# Substitutions in a minibinder against a Cetobacterium DUF86 protein

The target was a DUF86 domain-containing protein from Cetobacterium.

Target sequence: MKHRDDLVYVEHMIDSIESVYKFIGDKTFKEFKDDDLVVSGVIRKLEILGEASSKVSDNIKLRCPNIEWRILKDFRNYLIHQYFGVDVATVWEAIQTDMPILKEKLLELREVLIQEKENKL

Starting binder sequence: SREEREAVLAELRAEYERLRERVRGNPEAEPILGKAGFLLYMRPPEMVTEARLERARELLEEAEAQ

Co-folded model of the target and the binder:
């Protein structure tokens, strides 16, 4: 058995995305861009998303090729290596359009993992 | 057209994969490529806009120039 359950990491990914939406609330792009505290919190949650994705087992990753595991890791590298700040427009687009798609896939995976864990008992 | 956008997407994804191996370990190129990869892969092909493809193309060119 791995050091940690894959379900835990999938739940961390989902929680990170949900936190991003809570931080943004009803903000427009201009309000988001001009709120350094919210922008920083969102970026940190996206970094956690990429970290959690890297810890999911290869077994799960092979079963779920519709989730772009490698791309999430590479995007985290973008986020943590910016010397002059992150492209806030790219972050906003990711939140508005790409994260809902990813969250839907993660929710489906979470249900599969919950069912498998229950069936082993 | 949708078919033309999806063909361009496939070409840019192939270029992304080629560059990813070539720029491995390059601290100037890898972050740029990570942003490009996100634009190219995190959405179903049918939902990728021309604007998104042009942004990704520019990032791939920028990463290659590093």
């Amino acid at each position: 058995m791995k050091h940690r359950d894959d379900l835990v990491y999938v739940e961390h990914m989902i929680d990170s995305i949900e936190s991003v939406y809570k931080f943004i609330g009803d903000k427009t792009f201009k309000e988001f861009k001009d709120d350094d505290l919210v922008v920083s919190g969102v970026i940190r949650k996206l970094e956690i998303l990429g970290e959690a994705s890297s810890k999911v087992s290869d077994n799960i990753k092979l079963r779920c090729p519709n989730i772009e595991w490698r791309i999430l890791k590479d995007f985290r590298n973008y986020l943590i290596h910016q010397y002059f700040g992150v492209d806030v427009a790219t972050v906003w687009e990711a939140i508005q359009t790409d994260m809902p798609i990813l969250k839907e896939k993660l929710l489906e995976l979470r249900e599969v993992l919950i069912q498998e864990k229950e069936n082993k008992l | 057209s949708r078919e033309e956008r999806e063909a361009v997407l496939a070409e840019l994804r192939a270029e992304y994969e080629r560059l990813r191996e070539r720029v491995r370990g390059n601290p100037e190129a890898e972050p740029i490529l990570g942003k490009a990869g996100f634009l190219l892969y995190m959405r179903p092909p049918e939902m990728v806009t021309e604007a998104r493809l042009e942004r990704a193309r520019e990032l791939l060119e920028e990463a290659e120039a590093q």

All structures and all statements about binding come from computed predictions, not measurements.

## Trial 1: Y41->I

In the binder's second helix, Y41 lay against target residues E68 and I71. With Y41->I, computed binding went down. The model could no longer place the binder with confidence, so there were no new contacts to read. Isoleucine is hydrophobic, but it is shorter than tyrosine and may have been a poor replacement for a broad, flat ring.

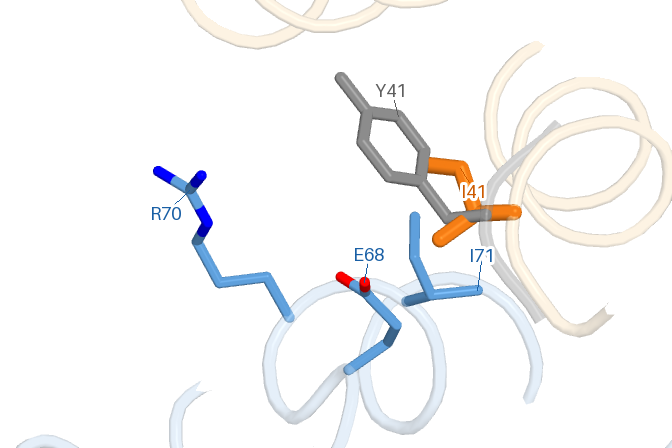
Y41->I beside target E68, R70 and I71, with the old side chain in gray, the new one in orange and target residues in blue. Each close-up shows one of several predicted models, with close polar atoms joined by dashes; the text follows the consensus of the predictions, so the two can differ.

## Trial 2: G37->I

Binder G37, a turn earlier in the same helix, only grazed target I71. The calculation disfavored G37->I and gave no reliable binding arrangement. A glycine facing a partner can allow two backbones to approach closely, so a branched side chain may have crowded the interface here.

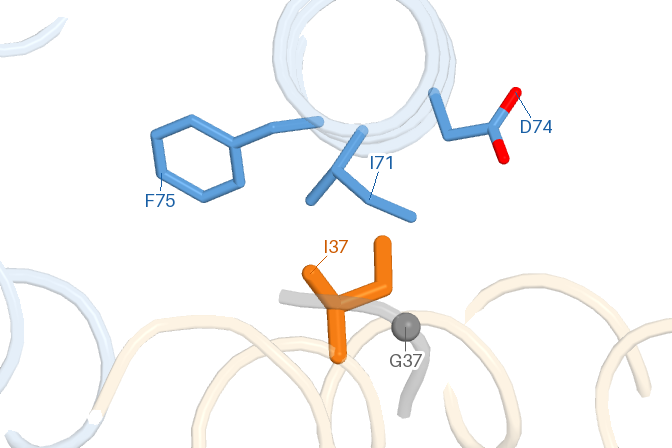
G37->I with target I71, D74 and F75.

## Trial 3: P31->E

Toward the beginning of the binder's second helix, P31 rested against target H81. Predicted binding was weaker after P31->E, and the binder's position became uncertain. One possible reason is that a carboxylate, which prefers water, was a poor substitute for proline's nonpolar ring at this contact.

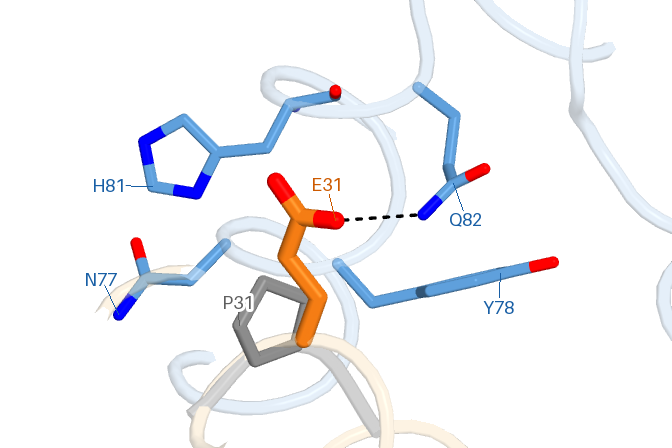
P31->E near target N77, Y78, H81 and Q82.

## Trial 4: Y41->F

Y41->F removed only the hydroxyl from the binder tyrosine that touched target E68 and I71. Computed binding stayed about the same, and the substitution was not kept. F41 made the same contacts, while binder R20 came close to the similarly charged target K73. Taken with the isoleucine trial, this suggested that the ring mattered and the hydroxyl was dispensable.

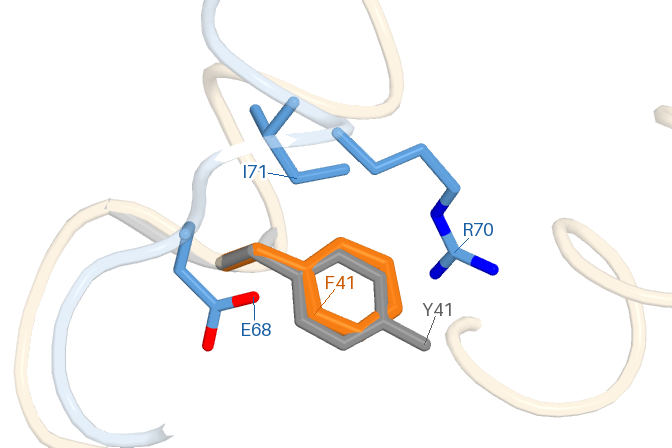
Y41->F with target E68, R70 and I71.

## Trial 5: E17->D

E17, in the binder's first helix, formed a salt bridge with target R70. E17->D shortened the side chain while retaining its charge. The modelled interface improved, and this became the working design. D17 preserved the bridge, and binder Y41 gained a hydrogen bond to R70. The shorter acid may have held the arginine in a more useful position.

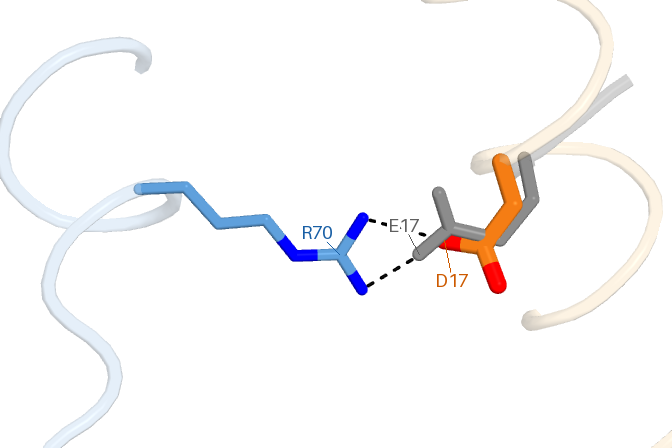
E17->D beside target R70.

## Trial 6: K35->L

Binder K35, in the second helix, touched target Y78, D87 and T90 and formed a salt bridge with D87. K35->L made predicted binding much stronger and was carried forward alongside D17.

L35 remained against Y78 and T90 but gave up D87, and the hydrogen bond from binder Y41 to target R70 also disappeared. Leucine probably suited the aromatic surface of Y78 better than lysine did. Partly burying a charge costs favorable interactions with water, and a salt bridge does not always repay that cost.

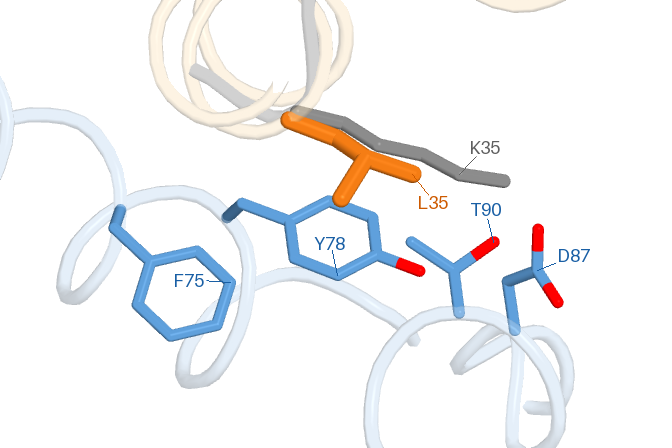
K35->L among target F75, Y78, D87 and T90.

## Trial 7: P31->R

P31->R put a long, positive side chain in place of the binder proline that touched target H81. By the model, the variant was about as likely to bind as the working design, which kept its proline. R31 lay against target Y78 instead of H81, and binder F38 lost contact with target I71. Arginine can rest along an aromatic ring, which may have offset what was lost.

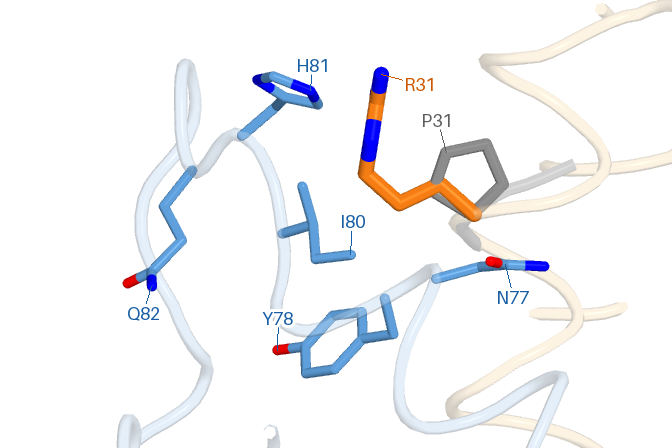
P31->R near target N77, Y78, I80, H81 and Q82.

## Trial 8: Y41->E

Y41->E exchanged the binder ring lying over target E68 and I71 for an acid. The modelled interface deteriorated sharply, leaving no dependable placement of the binder. Glutamate would offer little nonpolar cover for I71 and could repel E68. Both effects were plausible, given that the uncharged ring of phenylalanine had been tolerated.

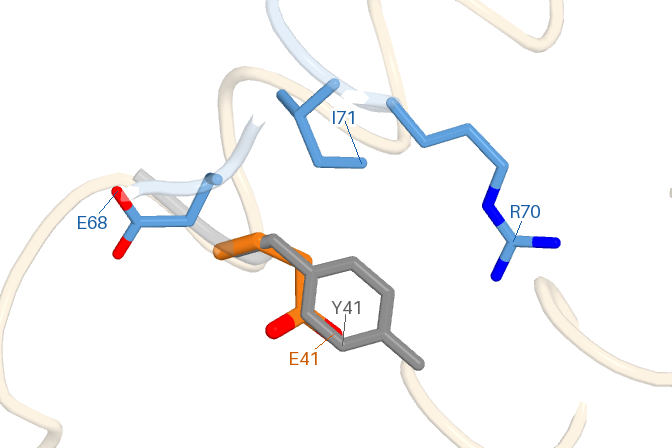
Y41->E with target E68, R70 and I71.

## Trial 9: R20->A

R20, in the binder's first helix, formed a salt bridge with target D74. It also touched target R70 and sat near the positive charges of both R70 and K73. When R20->A trimmed it to a methyl group, computed binding went down. A20 made no lasting contact with the target. The bridge and the packing were apparently worth more than any relief from charge repulsion.

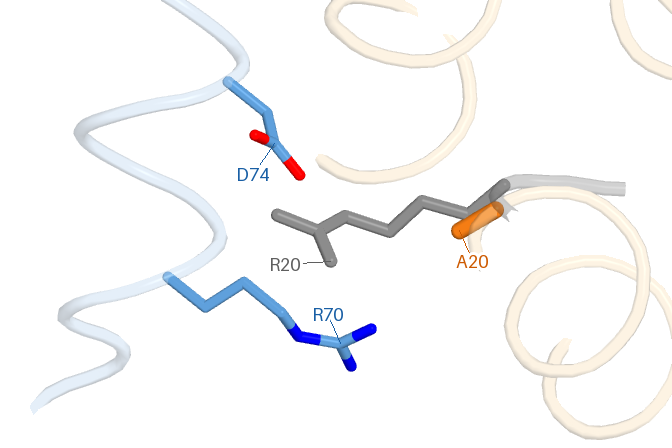
R20->A beside target R70 and D74.

## Trial 10: Y16->E

Binder Y16, also in the first helix, lay against target I71 and hydrogen-bonded to D74. Y16->E was strongly disfavored by the calculation, which did not settle on a trustworthy complex. The substitution probably stripped nonpolar cover from I71 while bringing a negative charge toward D74.

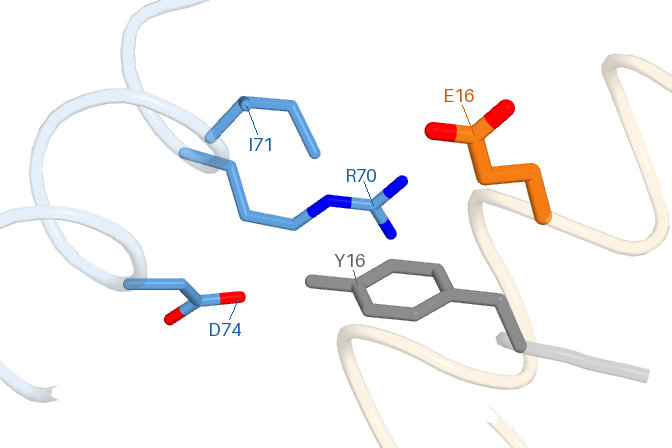
Y16->E, with the variant laid onto the earlier design's pose, near target R70, I71 and D74.

## Trial 11: R52->N

From the binder's third helix, R52 formed salt bridges with target E93 and D98. After R52->N, the binder was far less likely to bind, by the model, and its position on the target was unresolved. Asparagine has neither the reach nor the charge of arginine, so it probably left this acidic patch without an important partner.

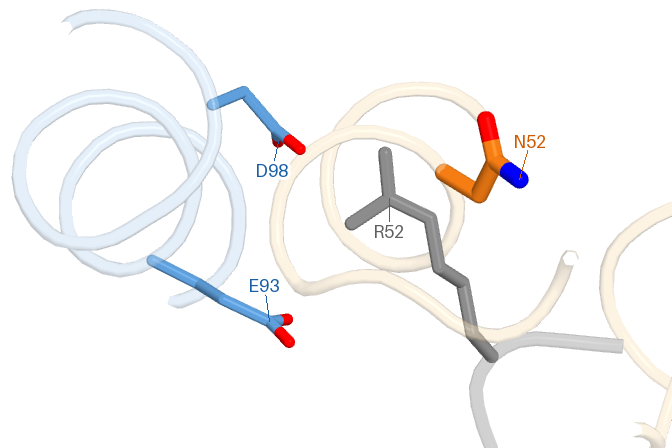
R52->N, with the variant laid onto the earlier design's pose, beside target E93 and D98.

## Trial 12: G34->A

Binder G34, in the second helix, made only glancing contact with target D74, F75 and Y78. G34->A added a single methyl group. Predicted binding became much weaker, and no convincing bound arrangement emerged. Alanine usually stabilizes a helix better than glycine, so crowding against the target was the likelier explanation. As at position 37, a residue with little contact may have been valuable for the room it left.

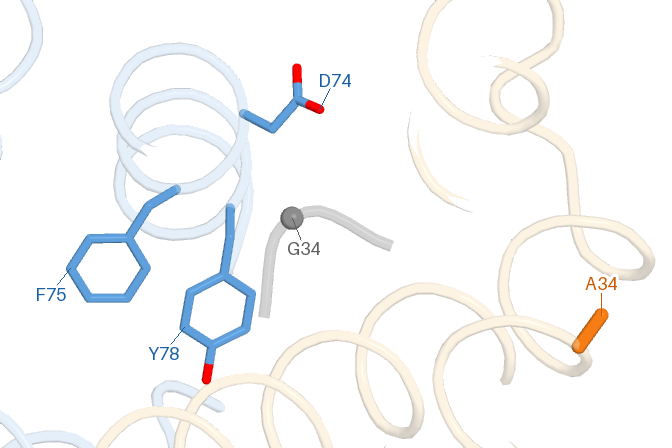
G34->A, with the variant laid onto the earlier design's pose, facing target D74, F75 and Y78.

## Trial 13: L39->Y

L39, in the binder's second helix, sat against target T90. The modelled interface deteriorated with L39->Y. The new tyrosine hydrogen-bonded to T90, and binder Y41 regained its hydrogen bond to target R70. However, binder F38 lost target I71, and binder R55 lost a salt bridge to target D87. The larger ring may have shifted the surrounding fit by more than the added hydrogen bonds could compensate for.

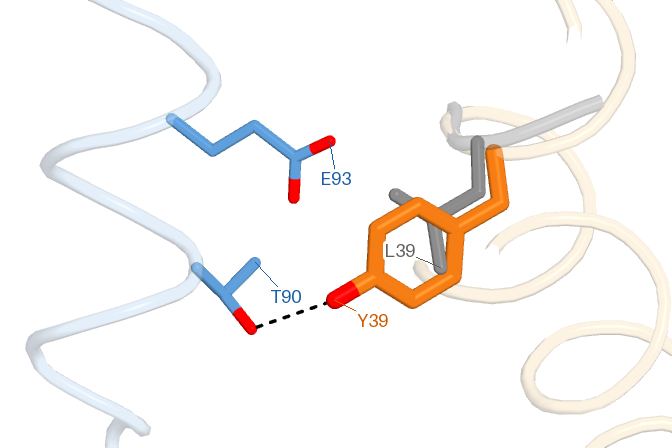
L39->Y near target T90 and E93.

## Trial 14: P31->I

P31->I placed a branched hydrocarbon where the binder's proline met target H81. Computed binding went up, and I31 joined D17 and L35 in the working design.

I31 touched both Y78 and H81 of the target, whereas proline and arginine had each reached only one of them. Elsewhere, binder Y16 lost its hydrogen bond to target D74, binder D17 lost its bridge to target R70, and binder R20 moved away from target K73. Fuller nonpolar coverage of the two rings probably outweighed the polar losses, perhaps helped by reduced repulsion.

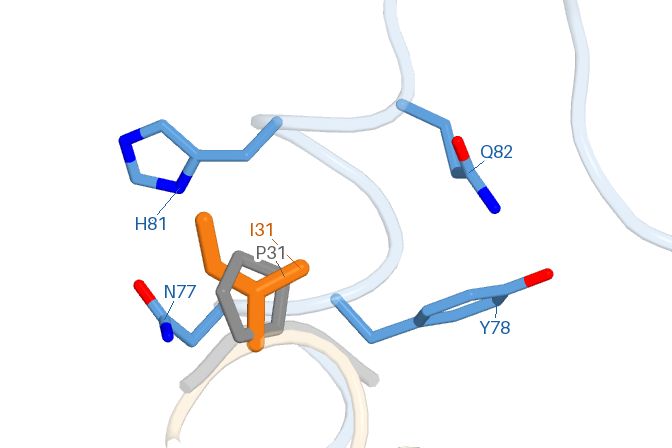
P31->I near target N77, Y78, H81 and Q82.

## Trial 15: I31->K

Binder I31 now spanned target Y78 and H81, and I31->K replaced it with a flexible, charged side chain. The calculation disfavored the change, so isoleucine stayed.

K31 touched target N77 and Y78 but not H81. The Y16 hydrogen bond, the D17 bridge and the approach of R20 to target K73 all returned, while binder L35 lost target F75 and binder F38 lost target I71. This again suggested that nonpolar fit along the second helix counted for more than those polar links from the first.

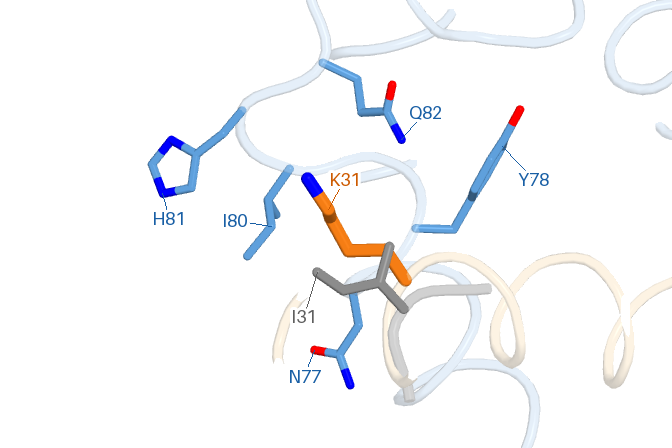
I31->K near target N77, Y78, I80, H81 and Q82.

## Trial 16: Y41->I

Y41->I was now made in the binder carrying D17, I31 and L35, where the tyrosine still touched target E68 and I71. Predicted binding was much weaker. I41 reached the same target residues, and binder Y16 recovered its hydrogen bond to target D74, but binder M42 lost target D98 and L102. The ring may therefore have helped to seat the neighboring methionine, in addition to making contacts of its own.

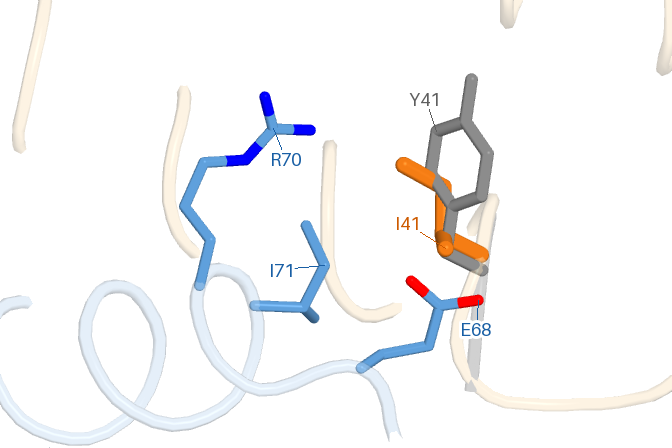
Y41->I with target E68, R70 and I71.

## Trial 17: V8->R

V8, early in the binder's first helix, had no persistent contact with the target. V8->R left the modelled interface essentially unchanged and was not adopted. R8 found no steady partner either, so the position was probably too far from the target for its charge to matter.

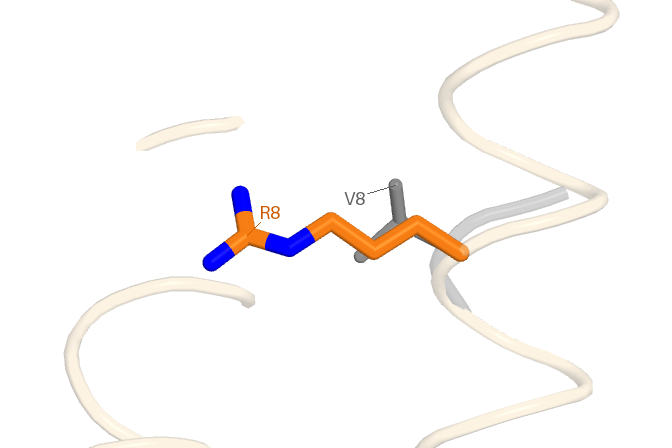
V8->R, with no target residue close enough to be drawn.

## Trial 18: R20->W

R20->W put a large aromatic group in place of the binder arginine that touched target R70 and bridged to D74. By the model, this variant was less likely to bind. W20 lay against D74 but could not pair with its charge, and the R70 contact was gone. Since both small and large neutral residues had lowered computed binding, the salt bridge was probably what this position supplied.

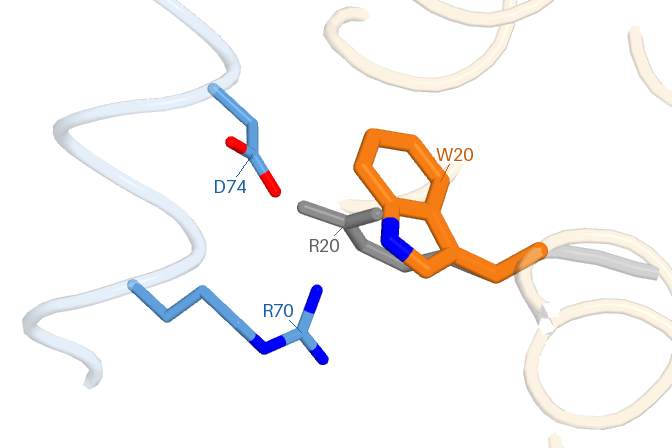
R20->W beside target R70 and D74.

## Trial 19: Y16->G

In the working design, binder Y16 touched target I71 and hydrogen-bonded to R70. With Y16->G, computed binding fell steeply. G16 had no stable contact with the target, and glycine may also have loosened the first helix. The glutamate and glycine variants both lacked the ring over I71, which made its loss a likely shared cause.

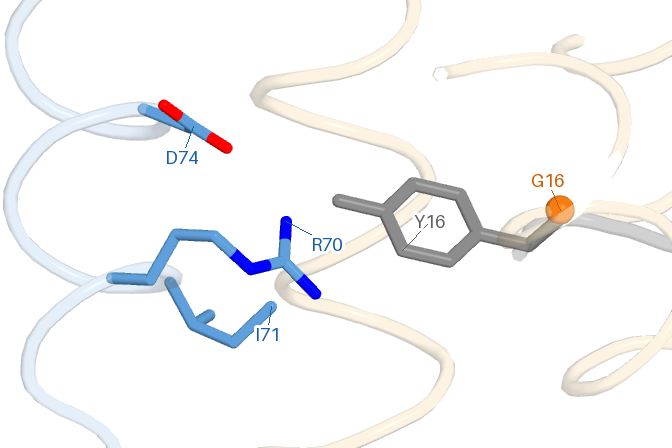
Y16->G near target R70, I71 and D74.

## The final design

The best design overall carried E17->D + P31->I + K35->L. Its predicted binding was much stronger than that of the starting binder, and its interface was modelled with confidence.

Final binder sequence: SREEREAVLAELRAEYDRLRERVRGNPEAEIILGLAGFLLYMRPPEMVTEARLERARELLEEAEAQ

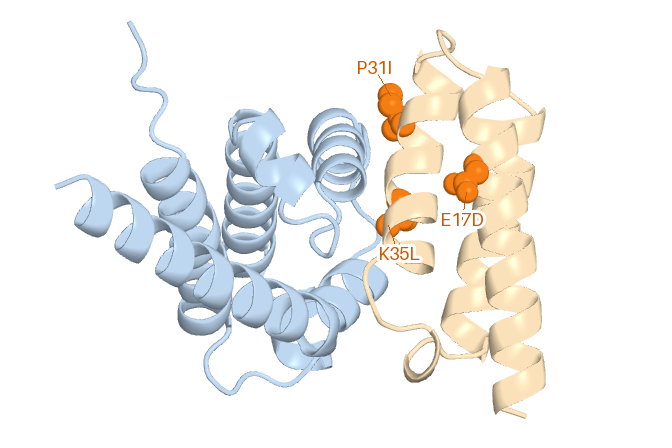
The whole final complex, with the target in pale blue, the binder in pale orange and the side chains that differ from the start as orange spheres.

## What the predictions favor against this target

The predictions favored a largely nonpolar second helix fitted closely against the target's helices. Binder I31 covered target Y78 and H81, L35 met F75 and Y78, and L39 rested on T90. Leucine at 35 gave the largest computed gain, even at the cost of a salt bridge. Binder F38 and M42 covered the surface formed by target I71, L72, F75, A94, M99 and L102, and binder M47 reached target I101. These last binder positions were never substituted, so their importance was inferred from contacts alone.

Around target I71, the calculation preferred aromatic rings: tyrosine at binder position 16, and tyrosine or phenylalanine at 41. It also favored arginines facing the target's acids, with binder R20 at D74 and R52 at D98. The untested binder R43 bridged to target E93 and D98, and R55, also untested, to D87. Aspartate at 17 helped when introduced, although its salt bridge did not persist in the final model.

By these predictions, a designer should avoid enlarging binder G34 and G37, putting acids at 16, 31 or 41, using lysine at 31 or 35 or tyrosine at 39, and neutralizing R20 or R52. An added hydrogen bond or salt bridge was not enough when it came with a poorer nonpolar fit.